# Fitting a minibinder to a helical surface ringed with charge

How can a small protein cover a greasy patch while also accommodating the charged side chains around it? That is the problem posed by this site on a carboxymuconolactone decarboxylase-like domain-containing protein from Sphingomonadales, where mostly helical segments put aliphatic and aromatic residues beside arginines and aspartates. Every structure and effect on binding described here is a computer prediction, not a measurement.

Target sequence: MLRISVPAEAASDPYGHAARTHAREIMAAAAGFSFAVYRETRLSLREFEAARMRTAQINGCMICQDFRAARDAEITFSVGGETPERLVTANGPAPDEAFYAAVENWQDSGLFSPRERLAIAFAERFGTDPKGLAADEDFWTGMHEAFSDGEIVDLAHCVAAWVGLGRVAHVLGFDTVCLATNPSGRESA

Starting binder, 67 residues: MDKRVEKFEKKVHKMMKKANREKRTVILPIMGYFYYLVVLLDDDNDEDKLEKLIKKAEKNIKKVLKR

The two are predicted to dock like this:
Amino acid sequence: MLRISVPAEAASDPYGHAARTHAREIMAAAAGFSFAVYRETRLSLREFEAARMRTAQINGCMICQDFRAARDAEITFSVGGETPERLVTANGPAPDEAFYAAVENWQDSGLFSPRERLAIAFAERFGTDPKGLAADEDFWTGMHEAFSDGEIVDLAHCVAAWVGLGRVAHVLGFDTVCLATNPSGRESA
Amino acid sequence: MDKRVEKFEKKVHKMMKKANREKRTVILPIMGYFYYLVVLLDDDNDEDKLEKLIKKAEKNIKKVLKR
Repeated sequence: MLRISVPAEAASDPYGHAARTHAREIMAAAAGFSFAVYRETRLSLREFEAARMRTAQINGCMICQDFRAARDAEITFSVGGETPERLVTANGPAPDEAFYAAVENWQDSGLFSPRERLAIAFAERFGTDPKGLAADEDFWTGMHEAFSDGEIVDLAHCVAAWVGLGRVAHVLGFDTVCLATNPSGRESA
Repeated sequence: MDKRVEKFEKKVHKMMKKANREKRTVILPIMGYFYYLVVLLDDDNDEDKLEKLIKKAEKNIKKVLKR
């Protein structure tokens, strides 16, 4: 349910309306942070997408769950007229759809590498149990064996961007109102 | 400047009405990045830069619609 007023001509993009007309500088800074993780992360594309997808599922953002970095990131971030010098799509092979389908039940799946499993677990607990995650010595022993300090800081900020901004979109109803503007007709891949 | 962005928004709204869920998934982030770039221009007052952003955003949205 949309929680702010949006004029009828902006109803297809209430987030964009807010970004243009409300809290412009705050929302621009948030957008810059959100986009910087796609450009600057040194995580593999599979690790990035596993953590991103789990965060999107926990947030409840259906459009975020439909997004595919390999398919969609370049066309999104090339609006400025420049191809980004760096983009996560260059960080190894793209996941397939079986990969994305397995993320919600990742604990029962054999599709994820040890690093991918740790990234998903980090994203899940960052969003649902941050106090327990911070105190879990066994988890951090595994993390330091698999990831450098730089990679840990990288992953944490990627997840922070998705938790914060994905939840803003869901809590204010921006993602659900967009889905209601057309009869749904999902095309098969 | 506001008028040109507002005019483009109305065009995007019409395109969004015709888009299925998969295409909307990409058009919305395109517009989010567009608005971010527009905010960066507000203090610059460069009309040519804004026009280039609008043209590129529209081109990218049209590519998505053709998928």

The binder has three helices, and the second supplies most of the interface. Each new design is compared with the working design, the best one so far.

## Design 1: E6->D

Binder E6, in helix 1, has no steady contact with the target. Shortening it is predicted to be neutral, so the change is not kept. D6 forms a salt bridge with target R20, which may add little because binder E9 already pairs with that arginine.

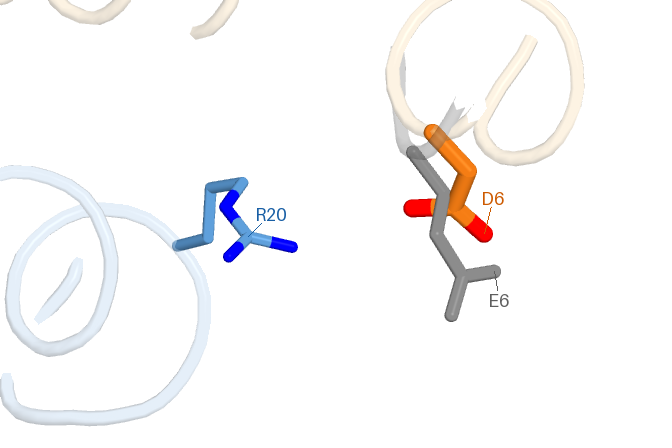
E6->D beside target R20, with the old side chain in gray, the new one in orange and the target in blue. The close-ups each come from a single predicted structure, whose polar contacts are dashed; the description keeps to bonds found in a majority of the models.

## Design 2: H13->Y + L28->N + K56->Q

Binder H13 hydrogen-bonds to target S12 and touches E9, L28 rests against target D13, I63 and C178, and K56 lies on S78 and V79. This design comes out far behind in the prediction. Y13 loses the hydrogen bond, Q56 moves to target G81, and N28 only grazes the leucine's partners. Lost nonpolar packing at 28 is a plausible cause, though not an isolated one.

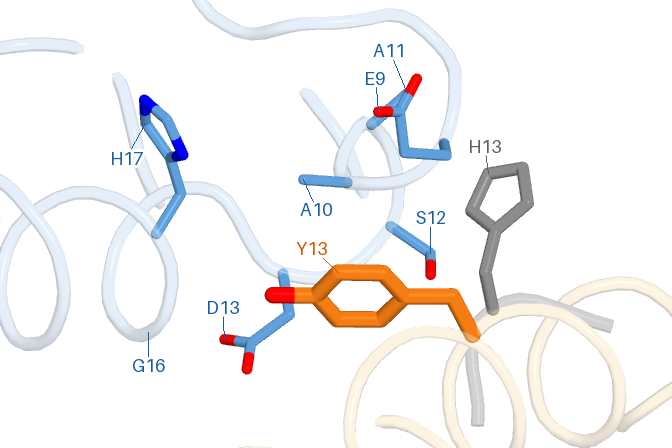
H13->Y with target E9, A10, S12 and D13.

## Design 3: L37->Y

Binder L37, in helix 2, packs against target V79. Tyrosine here is predicted to be beneficial, and this becomes the working design. Y37 keeps V79 and reaches G80, while binder Y33 gains a backbone hydrogen bond to target A31. The larger ring probably helps by covering the exposed backbone where the target's helix turns into a loop.

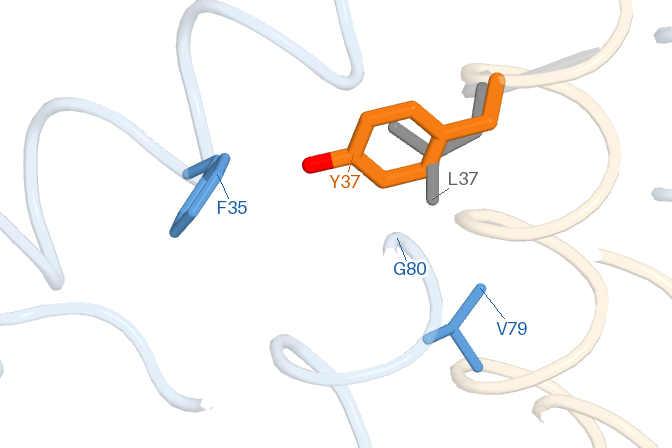
L37->Y with target F35, V79 and G80.

## Design 4: R24->V + Y37->G + N60->Q

Binder R24 hydrogen-bonds to the backbone of target V177, Y37 covers V79 and G80, and N60 hydrogen-bonds to S78 and the I75 backbone. Together the changes are predicted to be deleterious. Q60 preserves both bonds, but V24 has no steady partner and G37 hardly reaches the target. Those losses are the likelier explanation, and glycine may also weaken the helix.

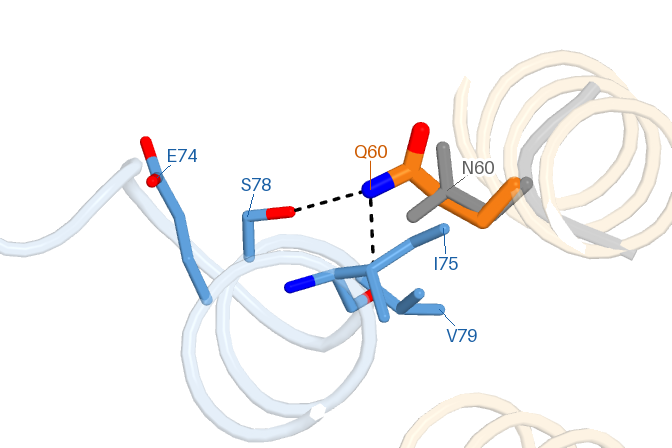
N60->Q with target E74, I75, S78 and V79.

## Design 5: Y33->M

Binder Y33 sits against target A31, F35, T76 and F77, hydrogen-bonding to the backbone of the first two. The prediction is essentially unchanged with methionine, and tyrosine stays. M33 gives up the hydrogen bonds but retains most of the packing and adds V79, suggesting that nonpolar bulk can do much of the job here.

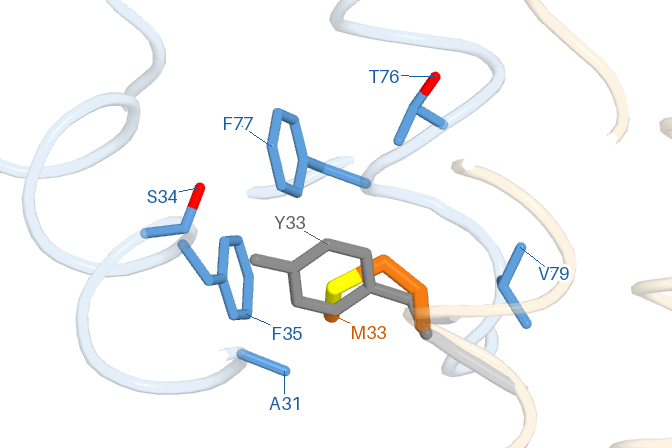
Y33->M with target A31, F35, T76, F77 and V79.

## Design 6: G32->L + Y37->Q + D42->W

Binder G32 just brushes target Y15, Y37 spans V79 and G80, and D42 forms a salt bridge with target R24. The combination falls behind in the prediction. L32 does pack against Y15, but Q37 lets go of V79 and W42 cannot make the salt bridge. Either loss could outweigh the gain.

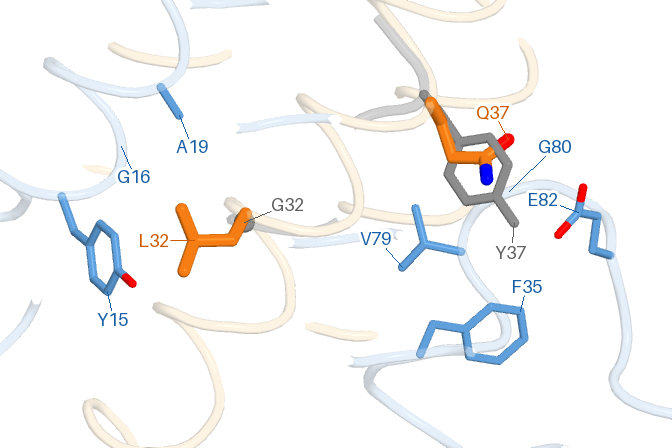
Y37->Q and G32->L with target Y15, F35, V79 and G80.

## Design 7: E9->P + L28->F + D42->S

Binder E9 and D42 pair with target R20 and R24, respectively, while L28 touches D13, I63 and V177. The predicted effect is strongly deleterious. The model finds no reliable binding arrangement, so new contacts cannot be assigned. Removing both acids while putting a proline into helix 1 could explain this, as could crowding at 28.

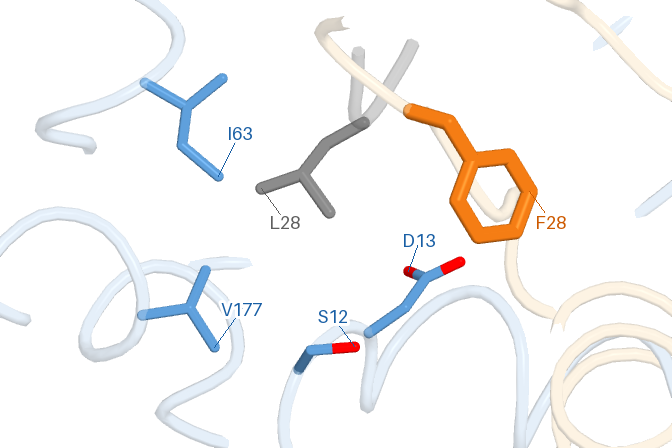
L28->F with target S12, D13, I63 and V177, the variant laid onto the earlier design's pose.

## Design 8: E22->I + P29->H + R67->W

Binder E22 forms a salt bridge with target R71, and P29 touches F67. The terminal R67 pairs with target D72 and bonds to the R71 backbone, but also sits near R71's positive charge. This design comes out ahead in the prediction and becomes the working design, carrying all three changes forward.

I22 packs against target D66, H29 reaches I63, F67 and T76, and W67 lies on R71 and I75. Broader packing, relief of charge repulsion and removal of a helical proline may all offset the lost salt bridges, but no single change can be credited.

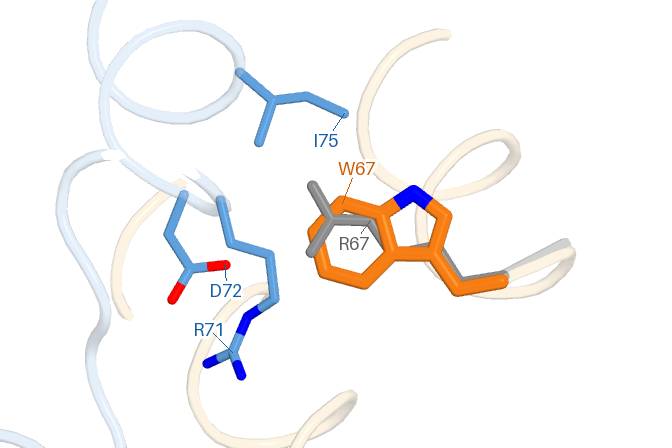
R67->W with target R71, D72 and I75.

## Design 9: M16->R + M31->K + V64->T

Binder M16 rests on target S12, M31 grazes D13, and V64 packs against I75. The result is a large predicted setback. The binder shifts, R16 hydrogen-bonds to S12, K31 scarcely meets the target, and T64 loses I75. Making three nonpolar residues polar or charged may disturb both the interface and the packing between the binder's helices.

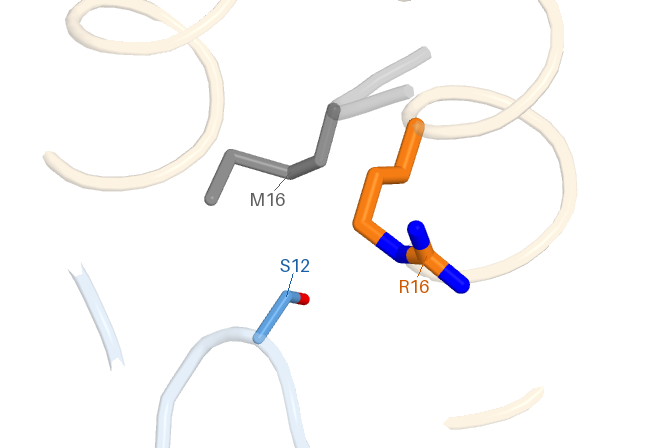
M16->R beside target S12.

## Design 10: I30->Y

Binder I30 touches target I75 from helix 2. Enlarging it is predicted to be deleterious. Y30 adds T76 and V79, yet binder R21, I22 and L28 lose packing on target C178, D66 and V177, respectively. The ring may nudge the helix away from its other partners.

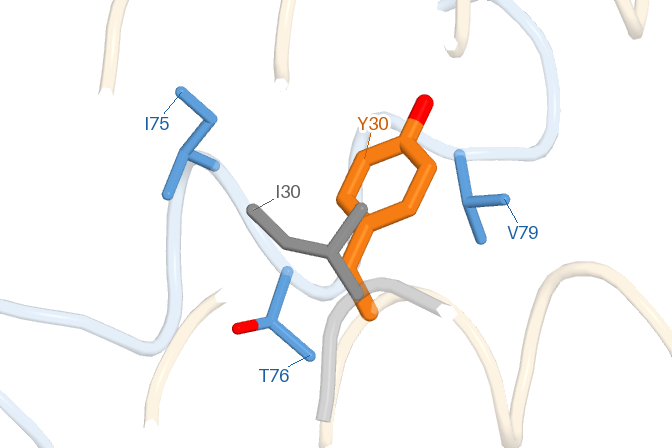
I30->Y with target I75, T76 and V79.

## Design 11: Y35->H

Binder Y35 lies across target G16, A19 and R20. Histidine makes no real difference to the prediction and is not adopted. It touches the same residues, so a smaller flat ring seems sufficient over this stretch of helix.

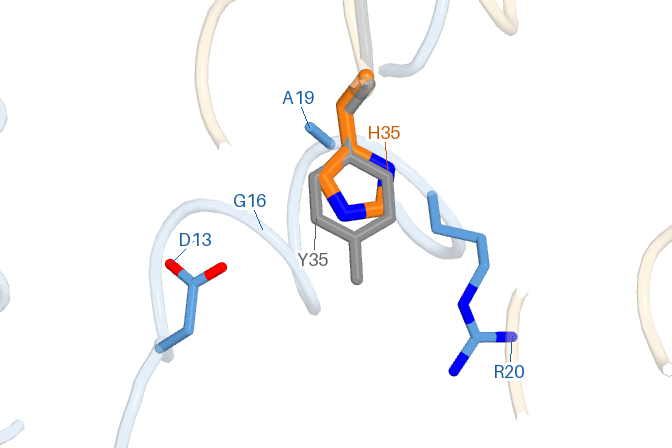
Y35->H with target G16, A19 and R20.

## Design 12: V5->I + E9->D + F34->Y

Binder V5 and F34 lie at the fringes of target R20 and V79, respectively, while E9 packs and pairs with R20. The set is predicted to be neutral, leaving the working design as it is. I5 and Y34 remain peripheral and D9 keeps the salt bridge, which probably explains why so little changes.

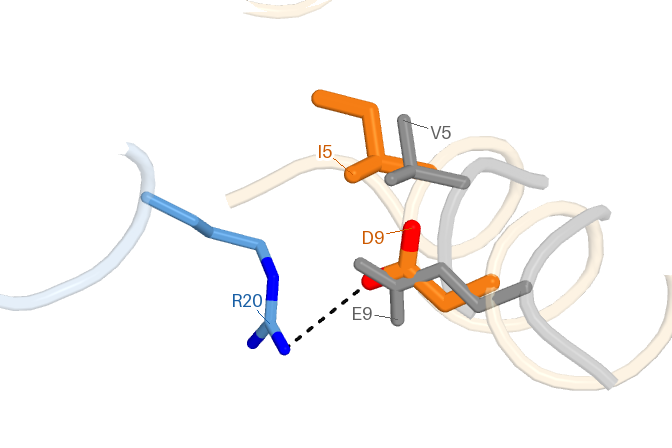
E9->D and V5->I beside target R20.

## Design 13: K56->Q

Binder K56, in helix 3, leans on target S78 and V79. Glutamine comes out level in the prediction, and lysine stays. Q56 touches V79 and G81, so the positive charge appears dispensable. This also points to the other changes as the source of design 2's predicted loss.

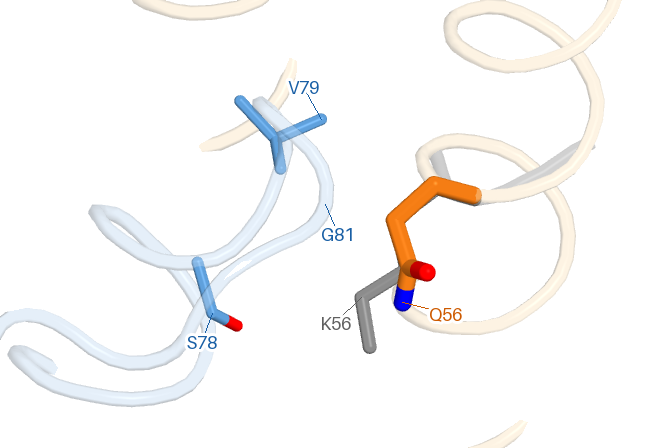
K56->Q with target S78, V79 and G81.

## Design 14: M16->R + R21->Y + Y37->L

Binder M16 touches target S12, R21 forms a salt bridge with D66 and packs on C178 and L179, and Y37 covers V79 and G80. The design lands far behind in the prediction. R16 bonds to the S12 backbone, Y21 trades the salt bridge for a hydrogen bond, and L37 loses G80. Undoing design 3 probably contributes, but the other changes may cost as well.

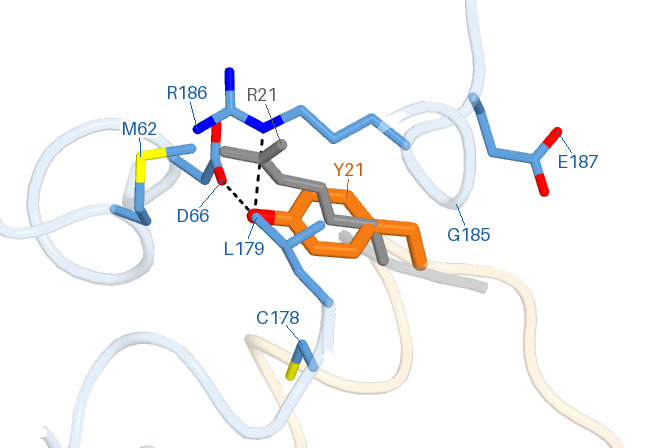
R21->Y with target M62, D66, C178 and L179.

## Design 15: E9->T + T25->L + V26->W

Binder E9 pairs with target R20, T25 touches I63 and hydrogen-bonds to D66, and V26 sits against D72. These changes are predicted to be highly deleterious. L25 spreads onto target M62, V177 and C178, while W26 reaches I63 and F67 and takes over bonding to D66. T9 loses the salt bridge. That loss or crowding near D66 may be responsible, but the contacts do not settle it.

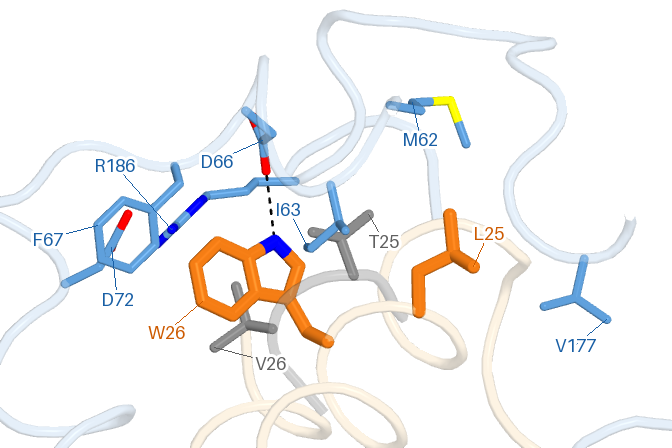
V26->W and T25->L with target M62, I63, D66, F67, D72 and V177.

## Design 16: M16->F + L28->F + Y33->W

Binder M16 touches target S12, L28 meets D13 and V177, and Y33 packs and bonds around A31 and F35. The prediction puts this design far behind. F16 adds target V177 and C178, F28 reaches Y15 and F174, and W33 bonds to the F77 backbone in place of A31 and F35. Binder Y37 loses V79. Three larger side chains may overfill the interface despite their added contacts.

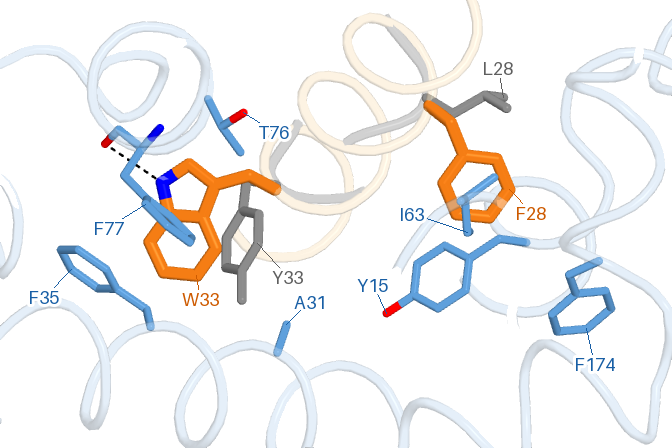
Y33->W and L28->F with target Y15, A31, F35, I63, T76, F77 and F174.

## The final design

Design 8 is the best overall, with a confidently predicted interface. It differs from the start by E22->I + P29->H + L37->Y + R67->W.

Final sequence: MDKRVEKFEKKVHKMMKKANRIKRTVILHIMGYFYYYVVLLDDDNDEDKLEKLIKKAEKNIKKVLKW

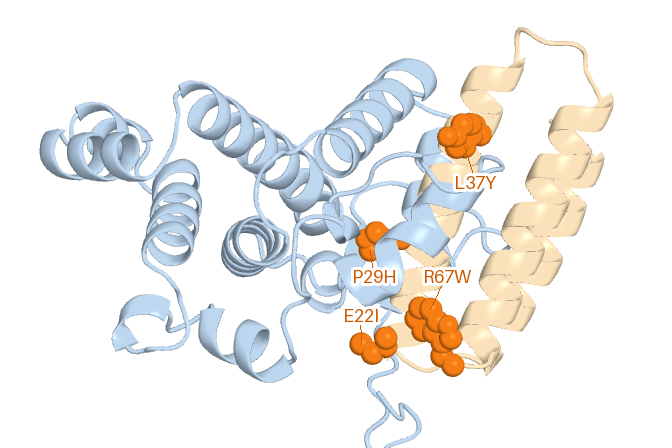
The final complex, with the target in pale blue, the binder in pale orange and the changed side chains as orange spheres.

## What this target wants

The predictions favor a second helix with closely fitted side chains: tyrosine at binder 37 over target V79 and G80, tyrosine or methionine at 33 against F35 and F77, isoleucine at 30 beside I75, and a flat ring at 35. I22, H29 and W67 are favored as a group. Helix 3 completes the cover of target I75 to V79, with an amide at 60, valine at 64, and lysine or glutamine at 56.

Around this packing, the favored designs keep acids at binder 9 and 42 for target R20 and R24, and R21 and T25 for target D66. They also keep M16 and L28. The evidence for these comes from combined changes, so it is less certain.

The predictions argue against tyrosine at 30, giving up the ring at 37, and enlarging several central side chains at once. Added contacts are no reliable guide here, since they often come with losses elsewhere on the interface.